Client: What surface does this nanobody cover on its target, the ascorbate-specific PTS transporter subunits IICB from Bacillaceae?
The target sequence, possibly a single domain, is: MKKVLVVCSGGLGTSLVLKLQVKQHFHEWELDDVIVEQSDVSAASFMKADLIIGAKQVVQHLQVKETEILGLSFIADRALVKESLENANTVKRWRERV
The starting binder is: QVQLVESGGGLVQAGGSLRLSCAASGSTSSIDANGWYRQAPGKERELVAAITRSATEIYYADSVKGRFTISRDNAKNTVYLQMNSLKPEDTAVYYCAADSDRYNRLYWGQGTQVTVSS

A model of the two together, with the target as the first chain:
Amino acid sequence: MKKVLVVCSGGLGTSLVLKLQVKQHFHEWELDDVIVEQSDVSAASFMKADLIIGAKQVVQHLQVKETEILGLSFIADRALVKESLENANTVKRWRERV
Amino acid sequence: QVQLVESGGGLVQAGGSLRLSCAASGSTSSIDANGWYRQAPGKERELVAAITRSATEIYYADSVKGRFTISRDNAKNTVYLQMNSLKPEDTAVYYCAADSDRYNRLYWGQGTQVTVSS
């Protein structure tokens, strides 16, 4: 199972843009089998995922075993989101299996 | 499953206004958020505006802030994009999108052409 968590600081407020951009990029890369879910930071440590992405200040203290964590300085920056996903080891592995 | 139908596109002079509509049908209760995207020839599809089901979170791209307004009528399962002060660079095919966590899917309409002439 391929799973990405989009993490916000305490609710839904900052995650809409990031979740939509992640889903858009994965669709464009033909990664349609990836589950993209939103989570708050307190729940993220208890959830199973391959990749966590969120604002740097939100995710910087997360420690989740065997999960890659991407912190973004600006979650609304489309180019930064794309670049961060493309460089993620998890995403590279998923794209190489095509 | 969710189906989306856009309407309201057309040709308009610079400085003019258009209102796009996106009517949703099917499993509309599964929709958690809606977005408007646009794609100009030779460019990637970009998110222009987005709104959650409860309208508690709204996003606008910097290029349209202050000119475009997204809104939602839950009773009609319809999302709108009011586009004011249109510029030639707004010329694109505009796509409505609906996000569903239940189906783990971003649904797309077929698009509506907006052309802004000088």

Consultant: It lies along a helix, target S15 to H27, and reaches the neighbouring strand at I35 and V36. The helix offers greasy L16, V17 and L20 beside positively charged K19 and K23. Numbering is sequential along each chain, with no antibody scheme. All structures and outcomes here are model predictions, plausible but never checked by experiment.

Client: Call the best design so far the baseline. Is the candidate A55G+E57K, in CDR2, predicted to bind more strongly or more weakly?

Consultant: Neither, so the baseline stays. Binder position 55 has no steady contact either way. E57 lies against target L16 and hydrogen-bonds to its backbone, whereas K57 rests on target L12. A new bond from binder Y37 to the backbone of target L20 may help offset the loss.

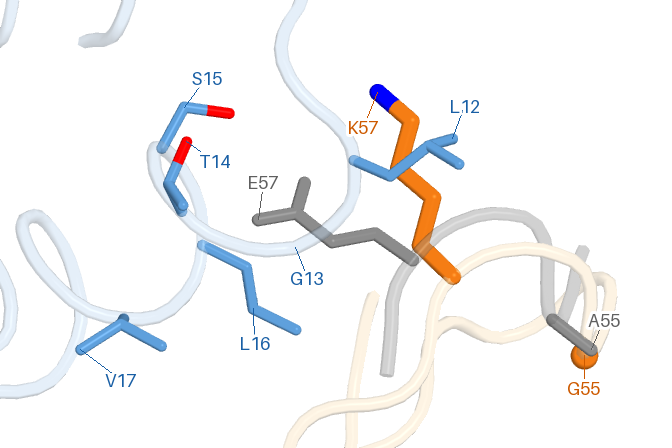
E57K and A55G near target L12 to V17, with old side chains gray, new ones orange and target residues blue. Dashes in these pictures mark polar contacts in a single prediction; the description keeps to bonds found in a majority of the models.

Client: How does E57F alter predicted recognition of the target?

Consultant: It is essentially unchanged, and the swap is not kept. The ring gives up the hydrogen bond but spreads over target G13, T14, L16 and V17, while binder A50 and T52 leave L16. This looks like an even trade.

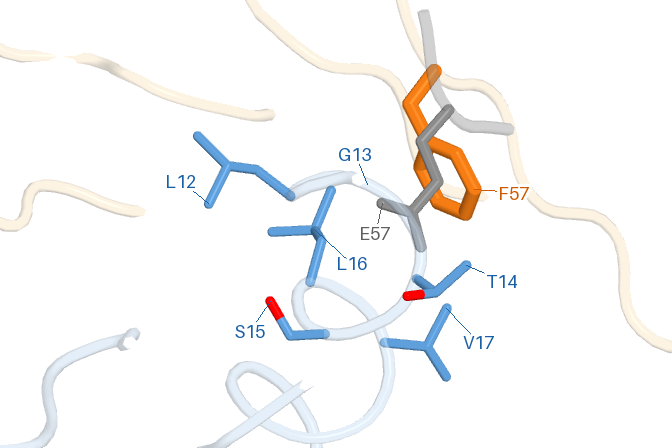
E57F beside target G13, T14, L16 and V17.

Client: Does T52F+N104W give better predicted affinity?

Consultant: No, far poorer. In the baseline, CDR2's T52 touches target L16, and CDR3's N104 bonds to the backbone of target V34 and V36. The candidate has no reliable pose. Either large ring might crowd its site, but I cannot say which is responsible.

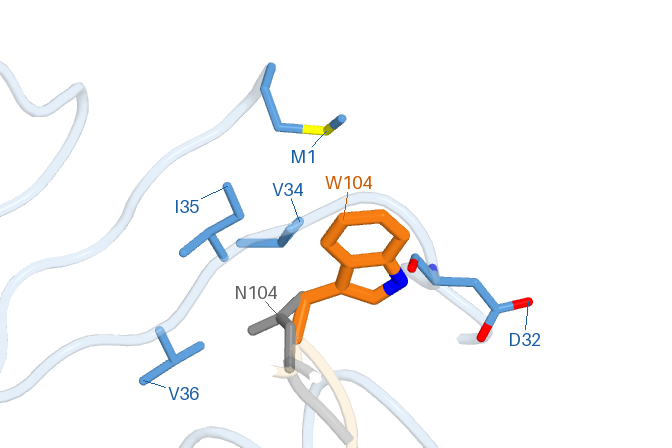
N104W near target V34, I35 and V36.

Client: Does L106K, in CDR3, impair modelled binding?

Consultant: Yes. Binder L106 rests against target Q24, and with lysine the model cannot settle on a placement. A positive charge so near target K23 is plausibly unwelcome.

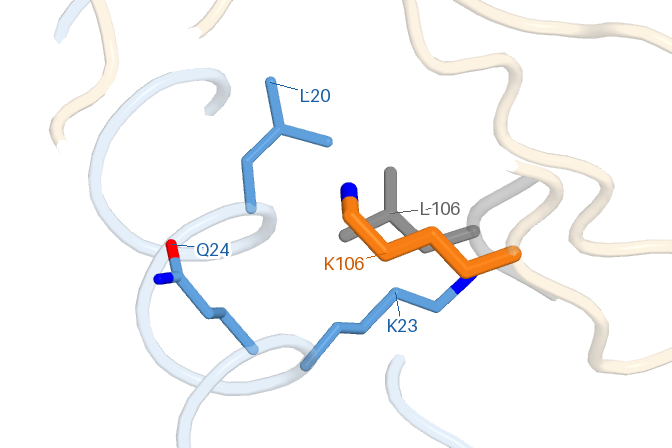
L106K beside target L20, K23 and Q24.

Client: Is Y59F+D101W predicted to be an improvement?

Consultant: No, a step backward. CDR2's Y59 sits on target V17, and CDR3's D101 forms salt bridges with target K19 and K23. The swaps remove a hydroxyl and replace an acid with a bulky ring. No dependable pose emerges, and this pair alone cannot apportion blame.

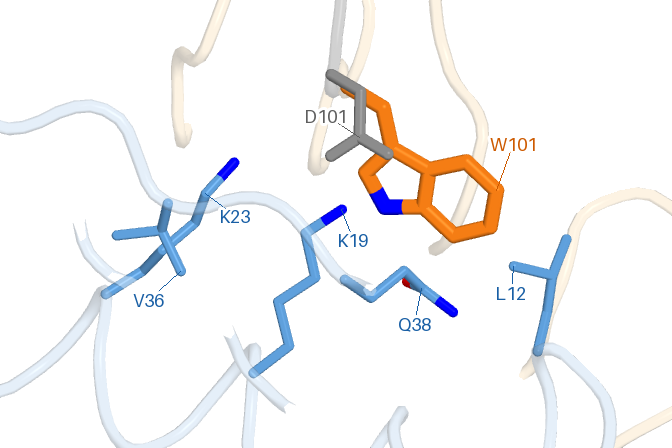
D101W near target K19, K23 and V36.

Client: Does the Y59N version show improved binding in the predictions?

Consultant: No, it is on a par, so the starting design remains the baseline. Asparagine still touches target V17 and also reaches G13, suggesting that this contact does not need an aromatic ring.

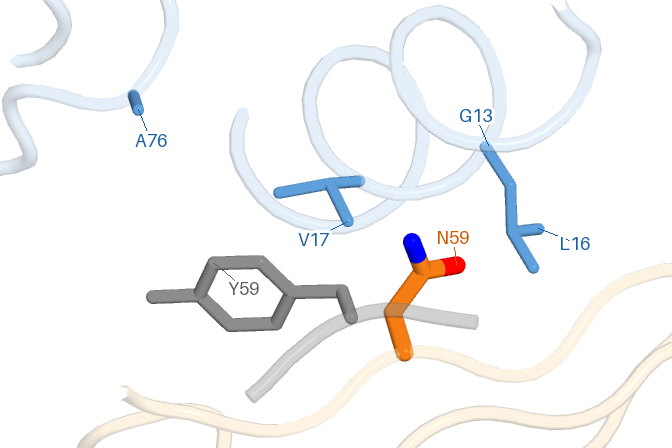
Y59N beside target G13, L16 and V17.

Client: Is T52N+R105K expected to be a stronger or weaker binder?

Consultant: Stronger, and it becomes the baseline. Binder N52 only grazes target L16, where threonine packed against it. In CDR3, K105 brushes target K23, whereas arginine had no steady contact, and binder L106 now leans on K23 too. These small shifts do not clearly explain the gain, and neither swap can claim it alone.

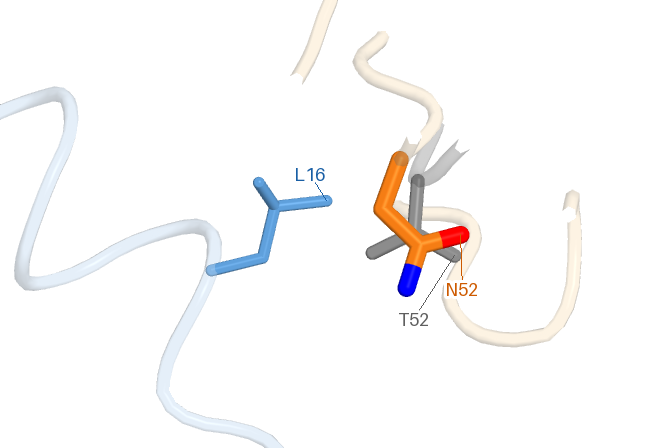
T52N beside target L16.

Client: What does E57F+D99T do to predicted recognition?

Consultant: It worsens greatly, leaving no trustworthy pose. In this baseline, binder E57 covers target G13, T14 and L16 and bonds to the L16 backbone. CDR3's D99 pairs with target K19 and K23 and lies against L20. Both acids go at once, so although E57F was tolerated earlier, I cannot pin this on D99T.

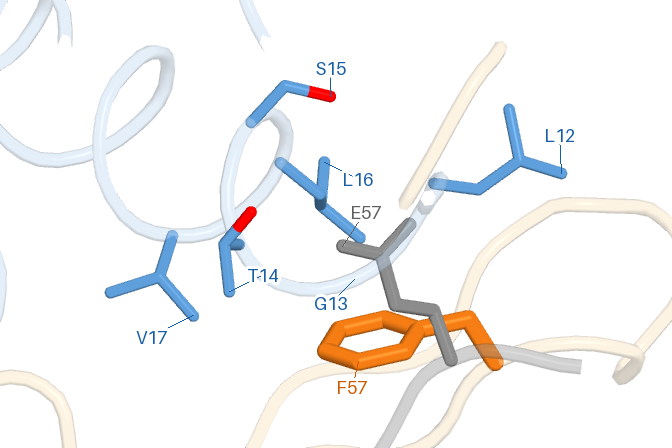
E57F near target G13, T14 and L16.

Client: Does L106V raise the expected affinity?

Consultant: No, it falls sharply. Binder L106 spans target K23 and Q24, and the valine candidate cannot be placed with confidence. Valine is hydrophobic too, but shorter and branched near the backbone. Together with the lysine result, this suggests that leucine's reach and neutrality both matter.

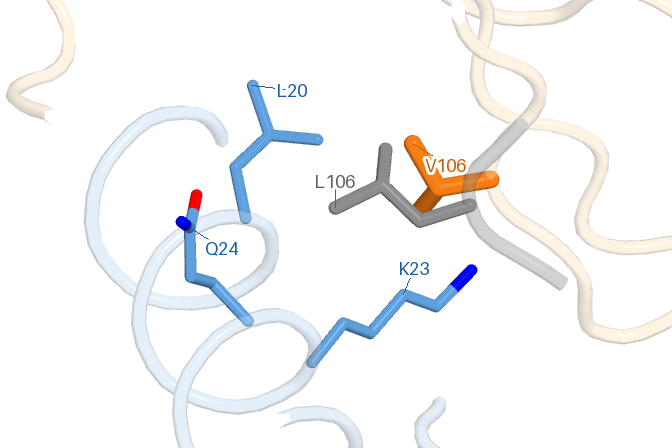
L106V beside target L20, K23 and Q24.

Client: Is E57K by itself predicted to impair binding?

Consultant: Yes, severely, and the pose becomes uncertain. Lysine cannot accept the hydrogen bond that binder E57 makes with the backbone of target L16. Yet it was tolerated alongside A55G in the starting design, so its cost seems to depend on the surrounding binder residues.

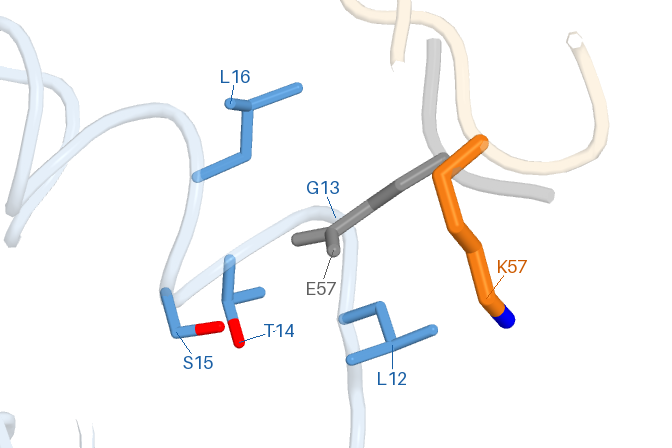
E57K near target G13, T14 and L16.

Client: Would N52L+D99Y improve on the baseline in the model?

Consultant: No, it is a large step backward, with no convincing placement. Binder N52 has little contact with target L16 to lose, while tyrosine at 99 removes the charge that pairs with target K19 and K23. That makes D99Y the likelier culprit, though the swaps are not separated.

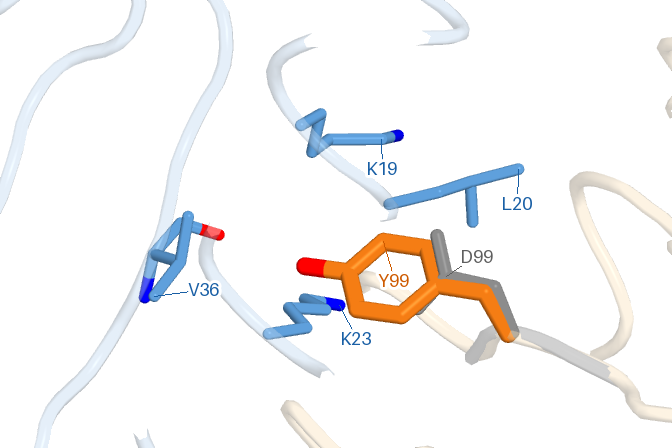
D99Y near target K19, L20 and K23, with the variant laid onto the earlier design's pose.

Client: With D101W alone, does predicted binding improve?

Consultant: No, it declines steeply, and the model finds no firm pose. Binder D101 pairs with target K19 and K23 in this baseline. Tryptophan removes that charge and adds much bulk, and this candidate cannot tell those effects apart.

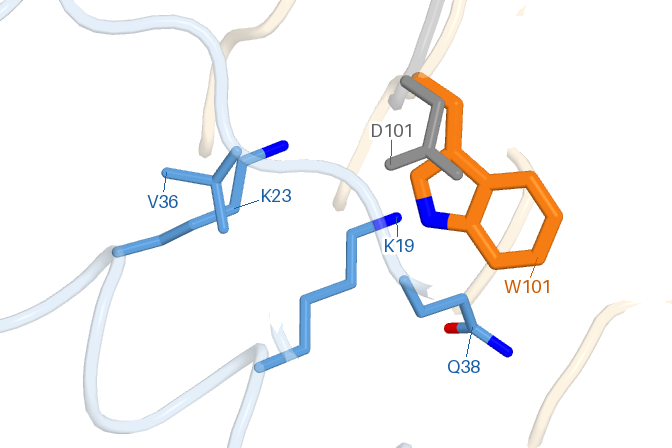
D101W near target K19, K23 and Q38.

Client: Is D99W computed to bind more strongly or more weakly?

Consultant: Far more weakly, without a dependable pose. Tryptophan cannot make binder D99's salt bridges to target K19 and K23. Every candidate lacking this aspartate fares badly, which suggests that a small acid suits the spot between the lysines.

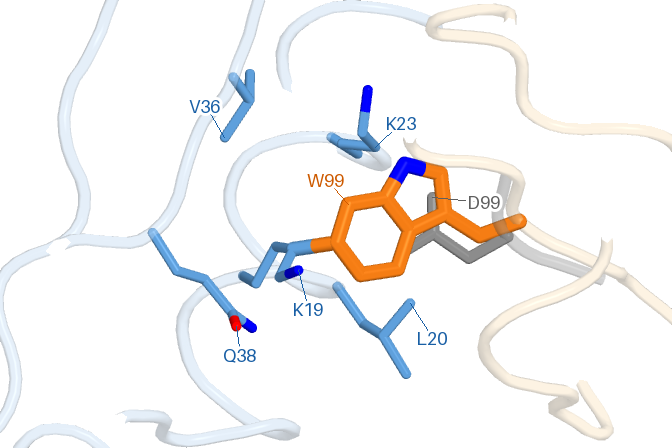
D99W beside target K19, L20 and K23.

Client: How does E57L change recognition in the model?

Consultant: It becomes much worse, and the placement is unresolved. Leucine might seem a match for target L16, but it cannot reproduce binder E57's bond to the backbone there, at the start of the helix. This baseline appears to rely on the glutamate more than the starting design does.

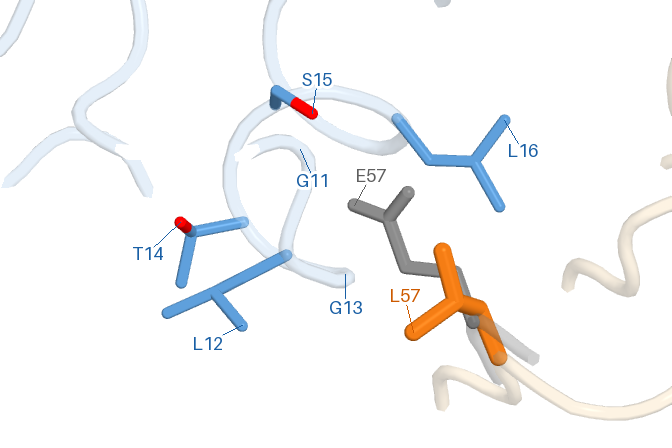
E57L near target G13, T14 and L16.

Client: Does I51P+N104Q bring better predicted affinity?

Consultant: No, poorer, with no clear pose. CDR2's I51 hardly meets target L16, but proline could distort the binder's backbone. Glutamine lengthens the side chain that bonds to target V34 and V36, perhaps spoiling its geometry. Either could be at fault.

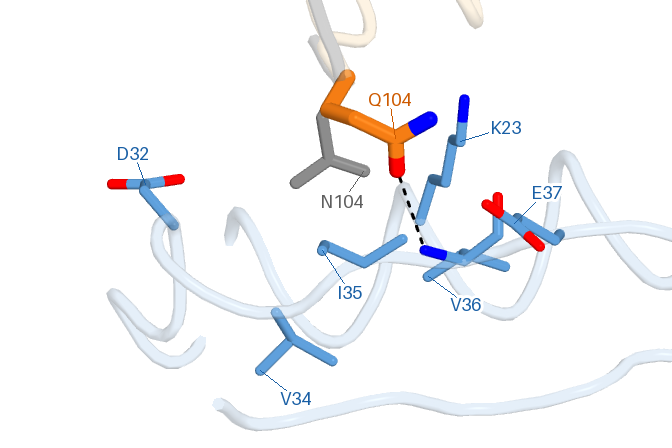
N104Q near target V34, I35 and V36.

Client: Does N104V impair binding in the predictions?

Consultant: No, it improves binding and joins the baseline. Asparagine's bonds to the backbone of target V34 and V36 give way to valine nestling among target K23, F26, H27, D32 and V34, between helix and strand. A compact nonpolar side chain plausibly suits that partly greasy hollow.

CDR3's contacts also rearrange. The backbone of binder R102 pairs with that of target V36, and the backbones of binder D101 and Y103 bond to target K23, while D101 loses its salt bridge to K19.

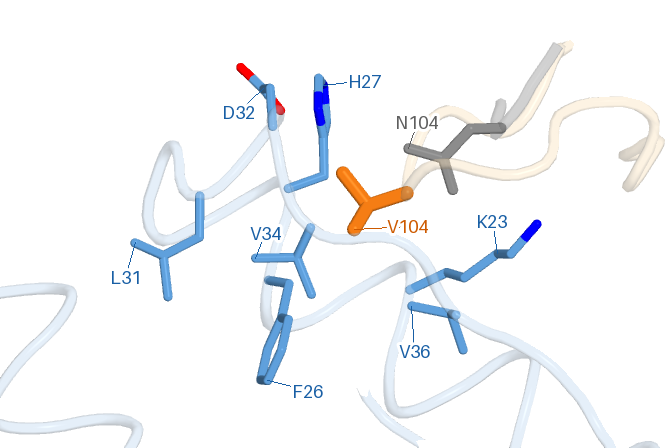
N104V among target K23, F26, H27, D32 and V34, with the old binder laid onto the new pose.

Client: Is D101S a predicted improvement on that baseline?

Consultant: Yes, and it is carried forward. Binder position 101 now holds target K23 through its backbone, and serine keeps that bond. The acid seems dispensable in this arrangement, and serine avoids tryptophan's bulk. No new contact explains the gain, however, and binder L47 even loses touch with target V17.

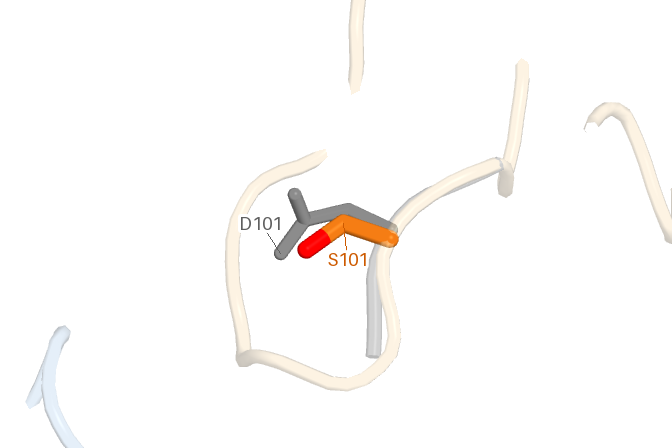
D101S, with no target residue close enough to be drawn.

Client: Does the V104H version have improved binding in the model?

Consultant: No, binding declines greatly. Histidine touches only target I35, abandoning valine's hollow and its backbone pairing with V34. Binder R102 loses its backbone bond to target V36 and its salt bridge to E37, and binder S101 trades target K23 for K19. The larger, more polar ring probably does not fit, unsettling the loop.

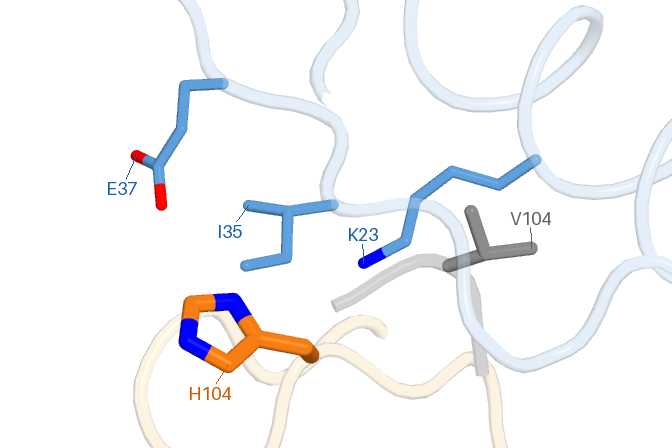
V104H near target K23, I35 and E37, with the old binder laid onto the new pose.

Client: Which design comes out best overall?

Consultant: The one carrying T52N+D101S+N104V+R105K. It is predicted to bind far better than the start, though confidence in its interface is only moderate.
Its sequence is: QVQLVESGGGLVQAGGSLRLSCAASGSTSSIDANGWYRQAPGKERELVAAINRSATEIYYADSVKGRFTISRDNAKNTVYLQMNSLKPEDTAVYYCAADSSRYVKLYWGQGTQVTVSS

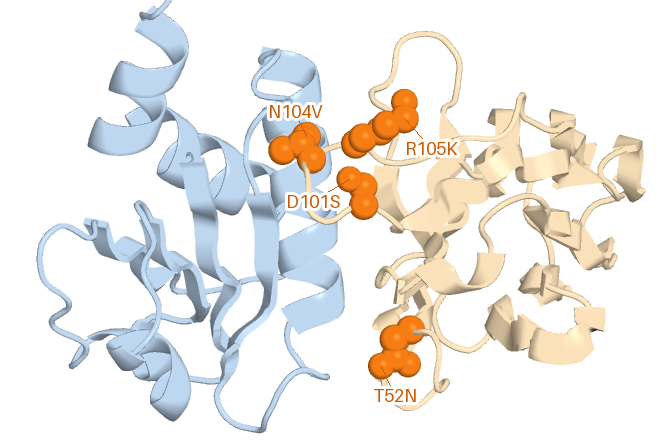
The final complex, with the target pale blue, the binder pale orange and side chains that differ from the start as orange spheres.

Client: So what does this target want from a binder?

Consultant: The predictions favor a CDR3 that grips both helix and strand. That means a small acid at binder 99 for target K19 and K23, a compact nonpolar valine at 104 for the hollow by target F26 and V34, and leucine at 106 against target L20 and K23. The backbone of binder 101 to 104 supplies hydrogen bonds, R102 pairs with target E37, and a small serine suits 101 once V104 is present.

At the start of the helix, they favor glutamate at binder 57, bonded to the backbone of target L16, particularly with N52 and K105 in place. Binder 59 looks more forgiving. They argue against bulky rings at 99, 101 and 104, lysine or valine at 106, and assuming that a swap tolerated in one baseline will be tolerated in the next.